# Designing an antibody Fv against a UPF0102 protein

The target is HMPREF9474_01904, a UPF0102 family protein from Eubacteriales; the sequence used may be a single domain of it. The site covers a helical stretch, the loop that follows, neighbouring strands and loops, and the C-terminus.

Target sequence: MRRSKNKKNNRETGSRHELQAAAFLTDRGYVILEKNYRCRTGEIDLIAKDGGYLVFVEVKFRSSKGSGDPAEAVDAKKKSRIAGAARYYLLTRGYGEETPCRFDVVAVLEDEVRLIQDAFWL

Starting Fv: VH: QVQLVQSGAEVKKPGASVKVSCKGSGYNFAGSDHHWVRQAPGQRLEWIGEIFHRLGYIKYNQKFKGRVTLTVDISASTAYMELSSLRSEDTAVYYCARLPSNGDGIFDNIWGQGTLVTVSS VL: DVVMTQSPLSLPVTPGEPASISCRSSQSLVDSEGNTFLNWYLQKPGQSPQLLIYGVSNRASGVPDRFSGSGSGTDFTLKISRVEAEDVGVYYCMQISEDSATFGQGTKVEIK

Co-folded model of the target and the binder:
């Protein structure tokens, strides 16, 4: 079946920081399922499995330590878009109601990568 | 056994509000997406909105803009639909439902029994 | 703003004969990933709607083989290969999209 193509600029999906985050998560045993997942209602930087969890990951990049706490920077508008994309991902990929879900943040500050598991609730 | 049991019929005057309850049992209520649908006499089914509590996701049909509120009480395994500023054309049977939208495994497509809301002056 | 249009709106049938219901959407139901979420429901007299077909062509659990769904893009069909008395009621197509759900007007199937 041929997919309808109305593509956003997916080339930004592979940004260096998102690739760095994906590699970091893989080293910690995550399985990356999607990079830069987008739909009409929102987007998610990375989608992964961690054990039994389906994990929706926000990647935050800061070029200096004066940029504030990455977890505190996920505002209500961003959370709403993550929720919309997560809902549609579950819908389209056939994940059942028993599938545990989690929202993680990968914070990239200069050369340091930090993982904040279960970083926010939607 | 999976089921959705709704509150009983209501008679309301124009301008009032109604809150219909929908108690789910036999499944992971907190992890489920719940839809609300209505059917006016002799009319098509009409989607009102959905709430997916685990994801913090709520979506409303724009037709009901500002008049409908969907909520969930996890401890009671109960979803609620509140419709305000009622009009005579809001007379309908209101259903809660789990609608099939994923392809992974068989999940129960379950509708509540419906709640008749009559709006008359 | 997806509009779903069914035809016919009334379908008198003779038991044992085939029946076919058309559903057309105002825009393609194929999403950016190639999925199509088009469902068919039967509402029997006095009952809540019940699922017959999901995802265009998949029969729901317990639905007899005489029901089949097909179609793509904007045009979809429900077929009943041999209508039985228990098949009377109103048939609805429904789309679920990324941000809405919409039902067709319904097709009332009744015995001639």
């Amino acid at each position: 079946m041929r997919r309808s193509k109305n593509k956003k600029n997916n080339r930004e999906t592979g940004s260096r920081h998102e690739l760095q985050a994906a590699a970091f998560l893989t080293d910690r045993g995550y399985v990356i399922l999607e990079k830069n997942y987008r739909c009409r209602t929102g987007e998610i930087d990375l989608i992964a499995k961690d054990g039994g969890y389906l994990v929706f990951v926000e990647v935050k990049f800061r070029s200096s330590k004066g940029s504030g706490d990455p977890a505190e920077a996920v505002d209500a508008k961003k959370k709403s878009r993550i929720a919309g994309a997560a809902r549609y991902y579950l819908l389209t990929r056939g994940y059942g109601e028993e599938t545990p879900c989690r929202f993680d943040v990968v914070a990239v500050l200069e050369d340091e990568v930090r993982l904040i598991q279960d970083a926010f609730w939607l | 056994q999976v089921q959705l049991v709704q509150s009983g019929a209501e008679v309301k005057k124009p301008g009032a509000s109604v809150k219909v309850s929908c108690k789910g049992s036999g499944y992971n209520f907190a992890g489920s997406d719940h839809h609300w649908v209505r059917q006016a006499p002799g009319q098509r089914l009409e989607w009102i909105g959905e709430i997916f509590h685990r994801l913090g996701y709520i979506k409303y049909n724009q037709k009901f803009k500002g008049r409908v509120t969907l909520t969930v009480d996890i401890s009671a395994s109960t979803a609620y639909m509140e419709l305000s500023s009622l009009r005579s054309e809001d007379t309908a049977v209101y259903y809660c439902a789990r609608l099939p939208s994923n392809g992974d495994g068989i999940f129960d497509n379950i509708w509540g029994q419906g709640t008749l809301v009559t709006v008359s002056s | 703003d997806v509009v779903m249009t069914q035809s016919p709106l009334s379908l008198p049938v003779t038991p044992g004969e085939p029946a076919s219901i058309s559903c057309r959407s105002s825009q393609s139901l194929v999403d950016s990933e190639g999925n199509t979420f088009l469902n068919w429901y039967l509402q029997k007299p006095g009952q809540s709607p019940q699922l017959l077909i999901y995802g265009v062509s998949n029969r729901a659990s317990g639905v007899p083989d005489r029901f089949s769904g097909s179609g793509s893009g904007t045009d979809f069909t429900l077929k009943i290969s041999r209508v039985e008395a228990e098949d009377v009621g109103v048939y609805y197509c429904m789309q679920i999209s990324e941000d809405s759900a919409t039902f067709g007007q319904g097709t009332k199937v009744e015995i001639k």

Every structure and binding change here comes from a computational model assessing predicted interfaces, with nothing measured. Binder residues carry H: or L: for the heavy or light chain, and target residues have no prefix. Numbering is sequential along each chain rather than by an antibody scheme.

## CDR-L3 and the surroundings of the target helix

Step 1 is A to S at position L:101, and as a result predicted affinity increases. The starting Fv has no reliable docking pose, whereas this variant has one. Yet the serine, in CDR-L3, makes no lasting target contact, so contacts don't explain the gain. It is carried forward in the running best.

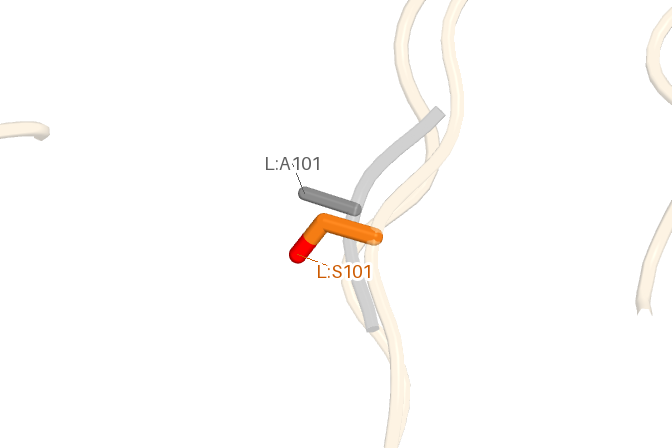
A to S at position L:101, with the old side chain gray and the new one orange; target residues, blue in other close-ups, are too distant to draw. These views use one predicted model apiece and draw its polar contacts as dashes; a bond that most other predictions lack is treated as absent in the text.

Step 2, G to R at position H:31: modelled binding deteriorates sharply versus the running best. This CDR-H1 glycine only grazes E97. An arginine near a glutamate sounds attractive, but the Fv can no longer be placed reliably, perhaps because the loop accommodates a long side chain poorly. Glycine stays.

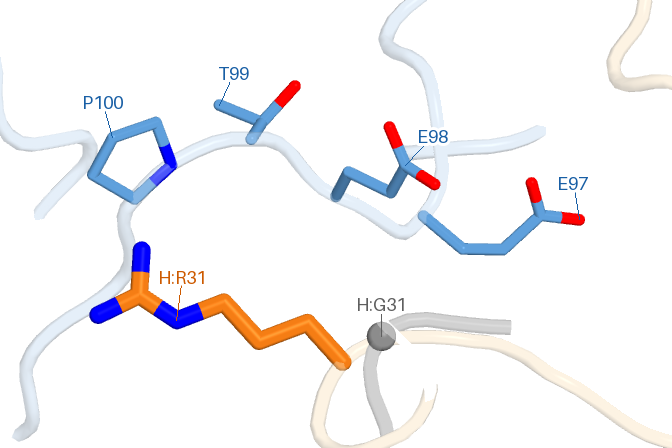
G to R at position H:31, with target E97, E98, T99 and P100.

In step 3, the predicted effect of Y to D at position H:57 is a large reduction in binding. The CDR-H2 tyrosine lies against A83, G84 and R87, and with aspartate no dependable pose emerges. Small helix residues leave a shallow surface suited to a ring, which a short carboxylate probably cannot cover. Tyrosine is kept.

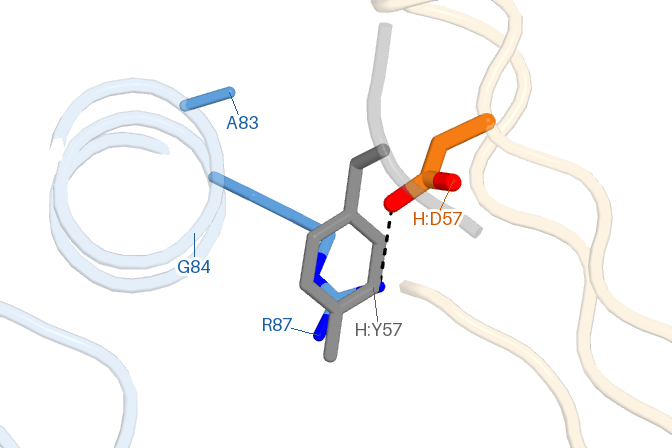
Y to D at position H:57, with target A83, G84 and R87.

Step 4 is D to Y at position L:31, and the predicted outcome is a loss of affinity. The CDR-L1 aspartate both hydrogen-bonds to Y88 and rests against it, while the variant's docking is uncertain. A compact acceptor likely suits Y88 better than a second bulky ring, and aspartate remains.

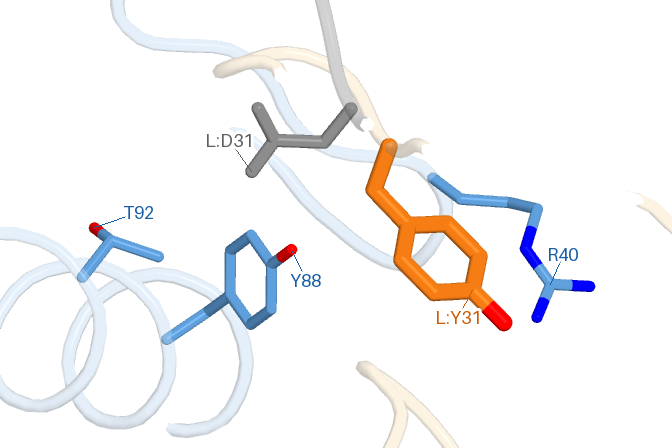
D to Y at position L:31, with target R40, Y88 and T92.

## Around the target's C-terminus and E97 loop

With G to K at position H:56 in step 5, expected affinity decreases. The CDR-H2 glycine brushes A83 and L122, and lysine leaves the complex without a convincing arrangement. Its length or charge may fit badly here, so it is dropped.

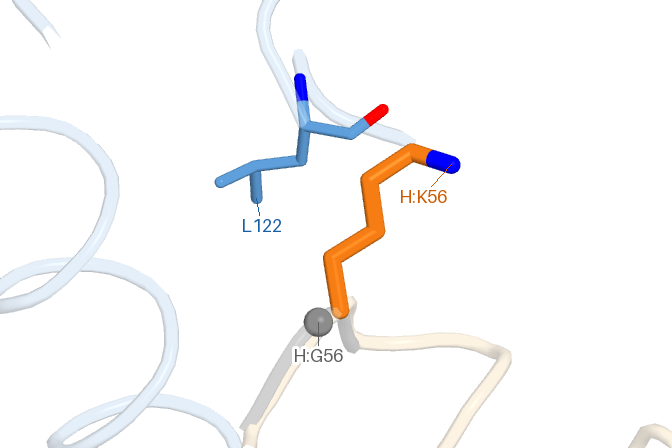
G to K at position H:56, with target L122.

Step 6 pairs N to Y at position H:28 with D to Y at position L:99, and computed binding falls far below the running best. H:N28 in CDR-H1 sits against E97 and E98, hydrogen-bonding to E98 and the backbone of E97. L:D99 in CDR-L3 leans on T41. The double variant has no trustworthy pose. Large rings may disrupt these polar contacts, but neither replacement can be blamed alone, and both are discarded.

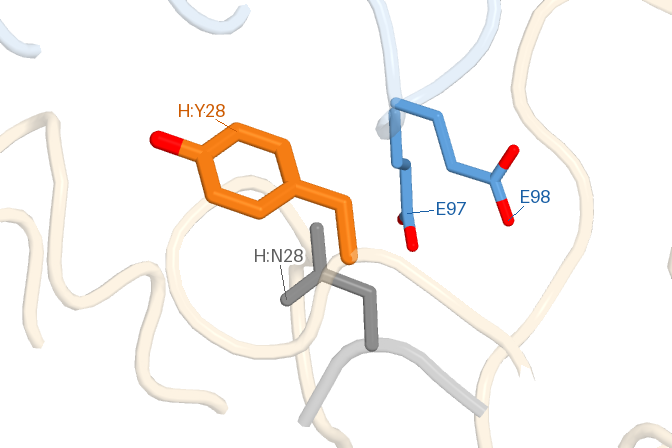
N to Y at position H:28, with target E97 and E98.

For step 7, the predicted effect of G to A at position H:56 is about neutral. Alanine packs against L122, which glycine only skimmed. H:R54 gains contact with E97 and a hydrogen bond to the G96 backbone, and H:N102 meets G94, but H:S101 loses its packing on L91. Taken with step 5, this suggests room for a methyl group but not for lysine. The running best keeps glycine.

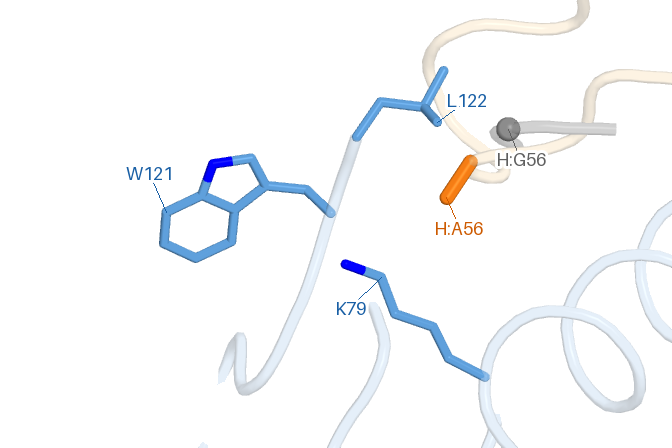
G to A at position H:56, with target K79, W121 and L122.

Step 8 combines H to Y at position H:53 and P to Y at position H:100, and the prediction is a large gain of affinity. In CDR-H2, H:Y53 touches W121 as lightly as histidine did. In CDR-H3, H:Y100 packs against L91, which proline hardly reached, while H:N28 loses its packing on E98. Covering a leucine with a ring is plausibly helpful, as is freeing the backbone from proline, but the two replacements share the credit. Both enter the running best.

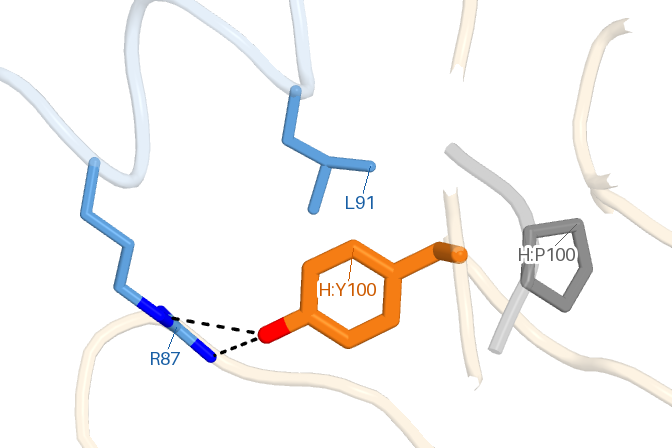
P to Y at position H:100, with target R87 and L91.

Step 9 makes G to K at position H:31, and predicted affinity drops steeply. Lysine engages E97 no more than glycine did. H:R54 gains a hydrogen bond to the T99 backbone, but two others disappear: from H:N28 to the E97 backbone, and from the L:E98 backbone to R87. As with arginine, a long cationic side chain seems to unsettle the interface. Glycine stays.

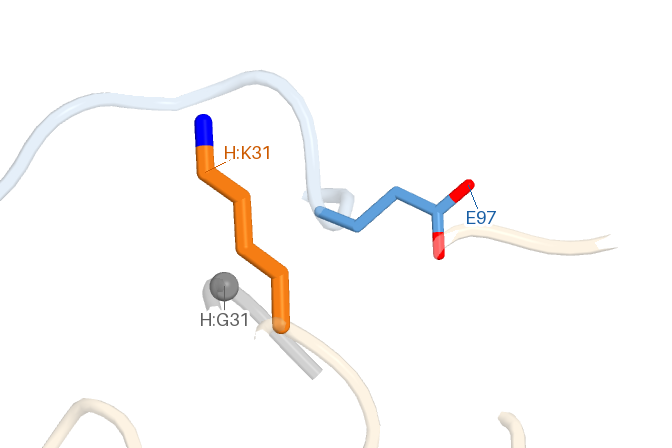
G to K at position H:31, with target E97.

Step 10, Y to P at position H:100 plus G to D at position H:103: modelled binding is much weaker than for the running best. Beforehand, H:Y100 covers L91 and H:G103 shares a backbone-to-backbone hydrogen bond with G94; afterwards the docking is unresolved. Losing the ring could matter, as could adding a side chain where two backbones meet, so this does not isolate the tyrosine's value. Neither replacement is kept.

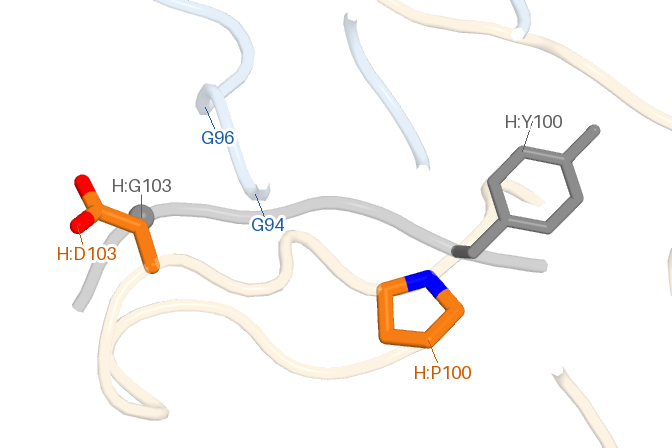
G to D at position H:103 and Y to P at position H:100, with target G94 and G96 and the old binder overlaid on the new pose.

## The contacts around R87

In step 11, the computed effect of E to M at position L:98 is a large reduction in binding. This CDR-L3 glutamate fits against C39, R40 and Y88, and its backbone hydrogen-bonds to R87. Methionine retains only the R40 contact. The L:S97 backbone also loses its bond to R87 and L:D99 leaves T41, although H:R54 gains a bond to the T99 backbone. An acid probably helps seat this loop between the target's arginines, and glutamate is retained.

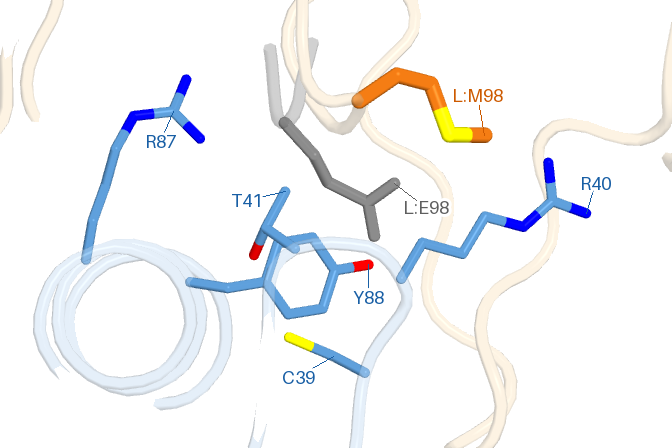
E to M at position L:98, with target C39, R40, T41, R87 and Y88.

Step 12 is D to Y at position H:33, with a predicted loss of affinity. The CDR-H1 aspartate forms a salt bridge with R87. Tyrosine instead lies against R87 and hydrogen-bonds to its backbone, while H:N28 loses its packing and hydrogen bond with E97. The new contacts apparently do not repay the lost charge pair and the disturbed neighbour. Aspartate stays.

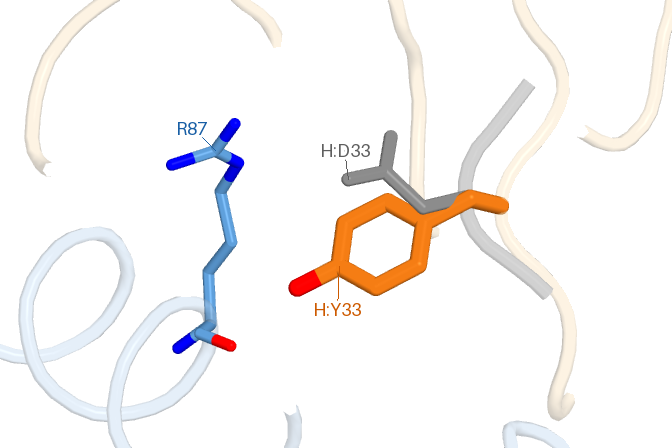
D to Y at position H:33, with target R87.

## The light-chain loops and CDR-H1

As a result of S to W at position L:32 in step 13, predicted affinity increases. The CDR-L1 serine scarcely reaches R38, whereas tryptophan settles against target Y37 on a strand. Across the interface, H:N28 gains packing and a hydrogen bond with E98, and H:R54 bonds to the E97 backbone. The large indole likely spans a gap to make an aromatic contact. It joins the running best.

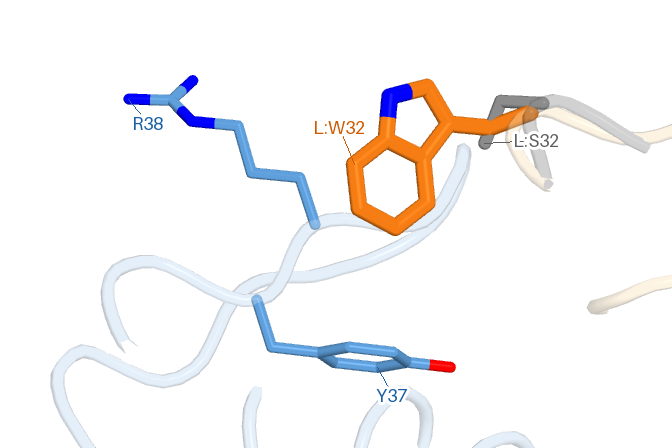
S to W at position L:32, with target Y37 and R38.

Step 14, N to E at position L:35: computed binding deteriorates greatly versus the running best. The CDR-L1 asparagine lightly touches T92. Glutamate forms a salt bridge with R2 near the target's N-terminus, and the pose shifts. H:N28 loses packing on E98 and H:Y53 on W121, while H:R54 moves its hydrogen bond from the E97 backbone to that of G96 and packs against E97. The new charge pair seems to come at the expense of the overall fit, and asparagine is kept.

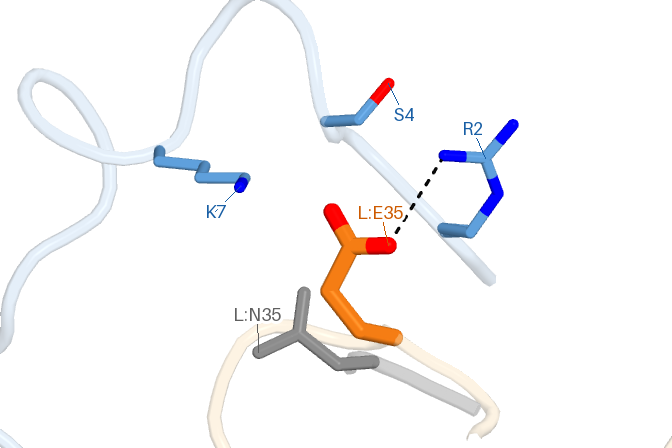
N to E at position L:35, with target R2, S4 and K7 and the old binder overlaid on the new pose.

In step 15, the expected effect of F to Y at position L:37 together with D to G at position L:99 is reduced binding. L:Y37 covers Y88 and T92 just as phenylalanine did. Glycine gives up the aspartate's salt bridge with R40 and only brushes T41 and R87. L:E98 trades a hydrogen bond with R40 for one with T41, H:Y53 loses packing on W121, and H:R54 loses its E97 backbone bond. The missing salt bridge is a plausible cause, though the pair cannot be separated. Both are dropped.

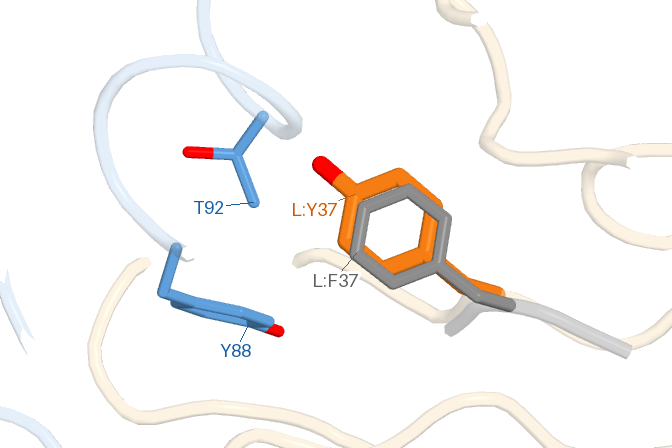
F to Y at position L:37, with target Y88 and T92.

Step 16 repeats G to R at position H:31 on the updated running best, and the predicted outcome is a loss of affinity. Where glycine grazes E97, arginine now hydrogen-bonds to its backbone and packs against E97 and P100. H:R54 also bonds to the C101 backbone. However, H:N28 loses its hold on E98 and H:Y53 its packing on W121. The long side chain again appears to cost more than it brings, and glycine remains.

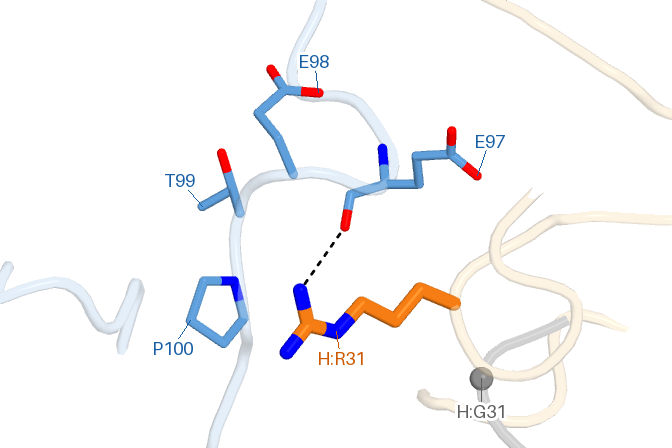
G to R at position H:31, beside target E97, E98, T99 and P100.

## The whole interface

The overall best is the design from step 13, carrying L:S101, H:Y53, H:Y100 and L:W32. It is predicted to bind far better than the starting Fv, with moderate confidence in the modelled interface.

Final Fv: VH: QVQLVQSGAEVKKPGASVKVSCKGSGYNFAGSDHHWVRQAPGQRLEWIGEIFYRLGYIKYNQKFKGRVTLTVDISASTAYMELSSLRSEDTAVYYCARLYSNGDGIFDNIWGQGTLVTVSS VL: DVVMTQSPLSLPVTPGEPASISCRSSQSLVDWEGNTFLNWYLQKPGQSPQLLIYGVSNRASGVPDRFSGSGSGTDFTLKISRVEAEDVGVYYCMQISEDSSTFGQGTKVEIK

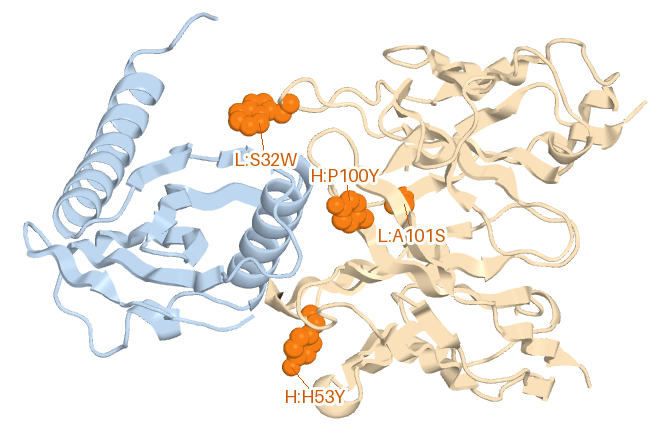
The final complex, with the target pale blue, the binder pale orange and side chains that differ from the start as orange spheres.

Along the helix, the predictions favor aromatic and aliphatic cover: H:Y57 over A83 and G84, H:F52 and H:L55 around R87 and L90, H:L99, H:Y100 and H:I106 by L91, and L:F37 on Y88 and T92. At the edges they favor tryptophan at L:32 against target Y37, and serine at L:101 for reasons the contacts leave open. H:Y53 near W121 is supported only together with H:Y100.

They also favor acids facing the site's arginines: H:D33 and H:E50 at R87, and L:E98 and L:D99 at R40. Compact polar residues supply hydrogen bonds, L:D31 to Y88 and H:N28 to E97 and E98, while H:R54 and H:R98 engage that same acidic loop. Several of these positions were never varied alone, so their roles rest on modelled contacts.

The predictions disfavor long cationic side chains at H:31 and H:56, aspartate in place of the H:57 ring, tyrosine at L:31 or H:33, methionine at L:98 and glutamate at L:35. Above all, they favor adding contacts while preserving those already holding R87 and the E97 loop.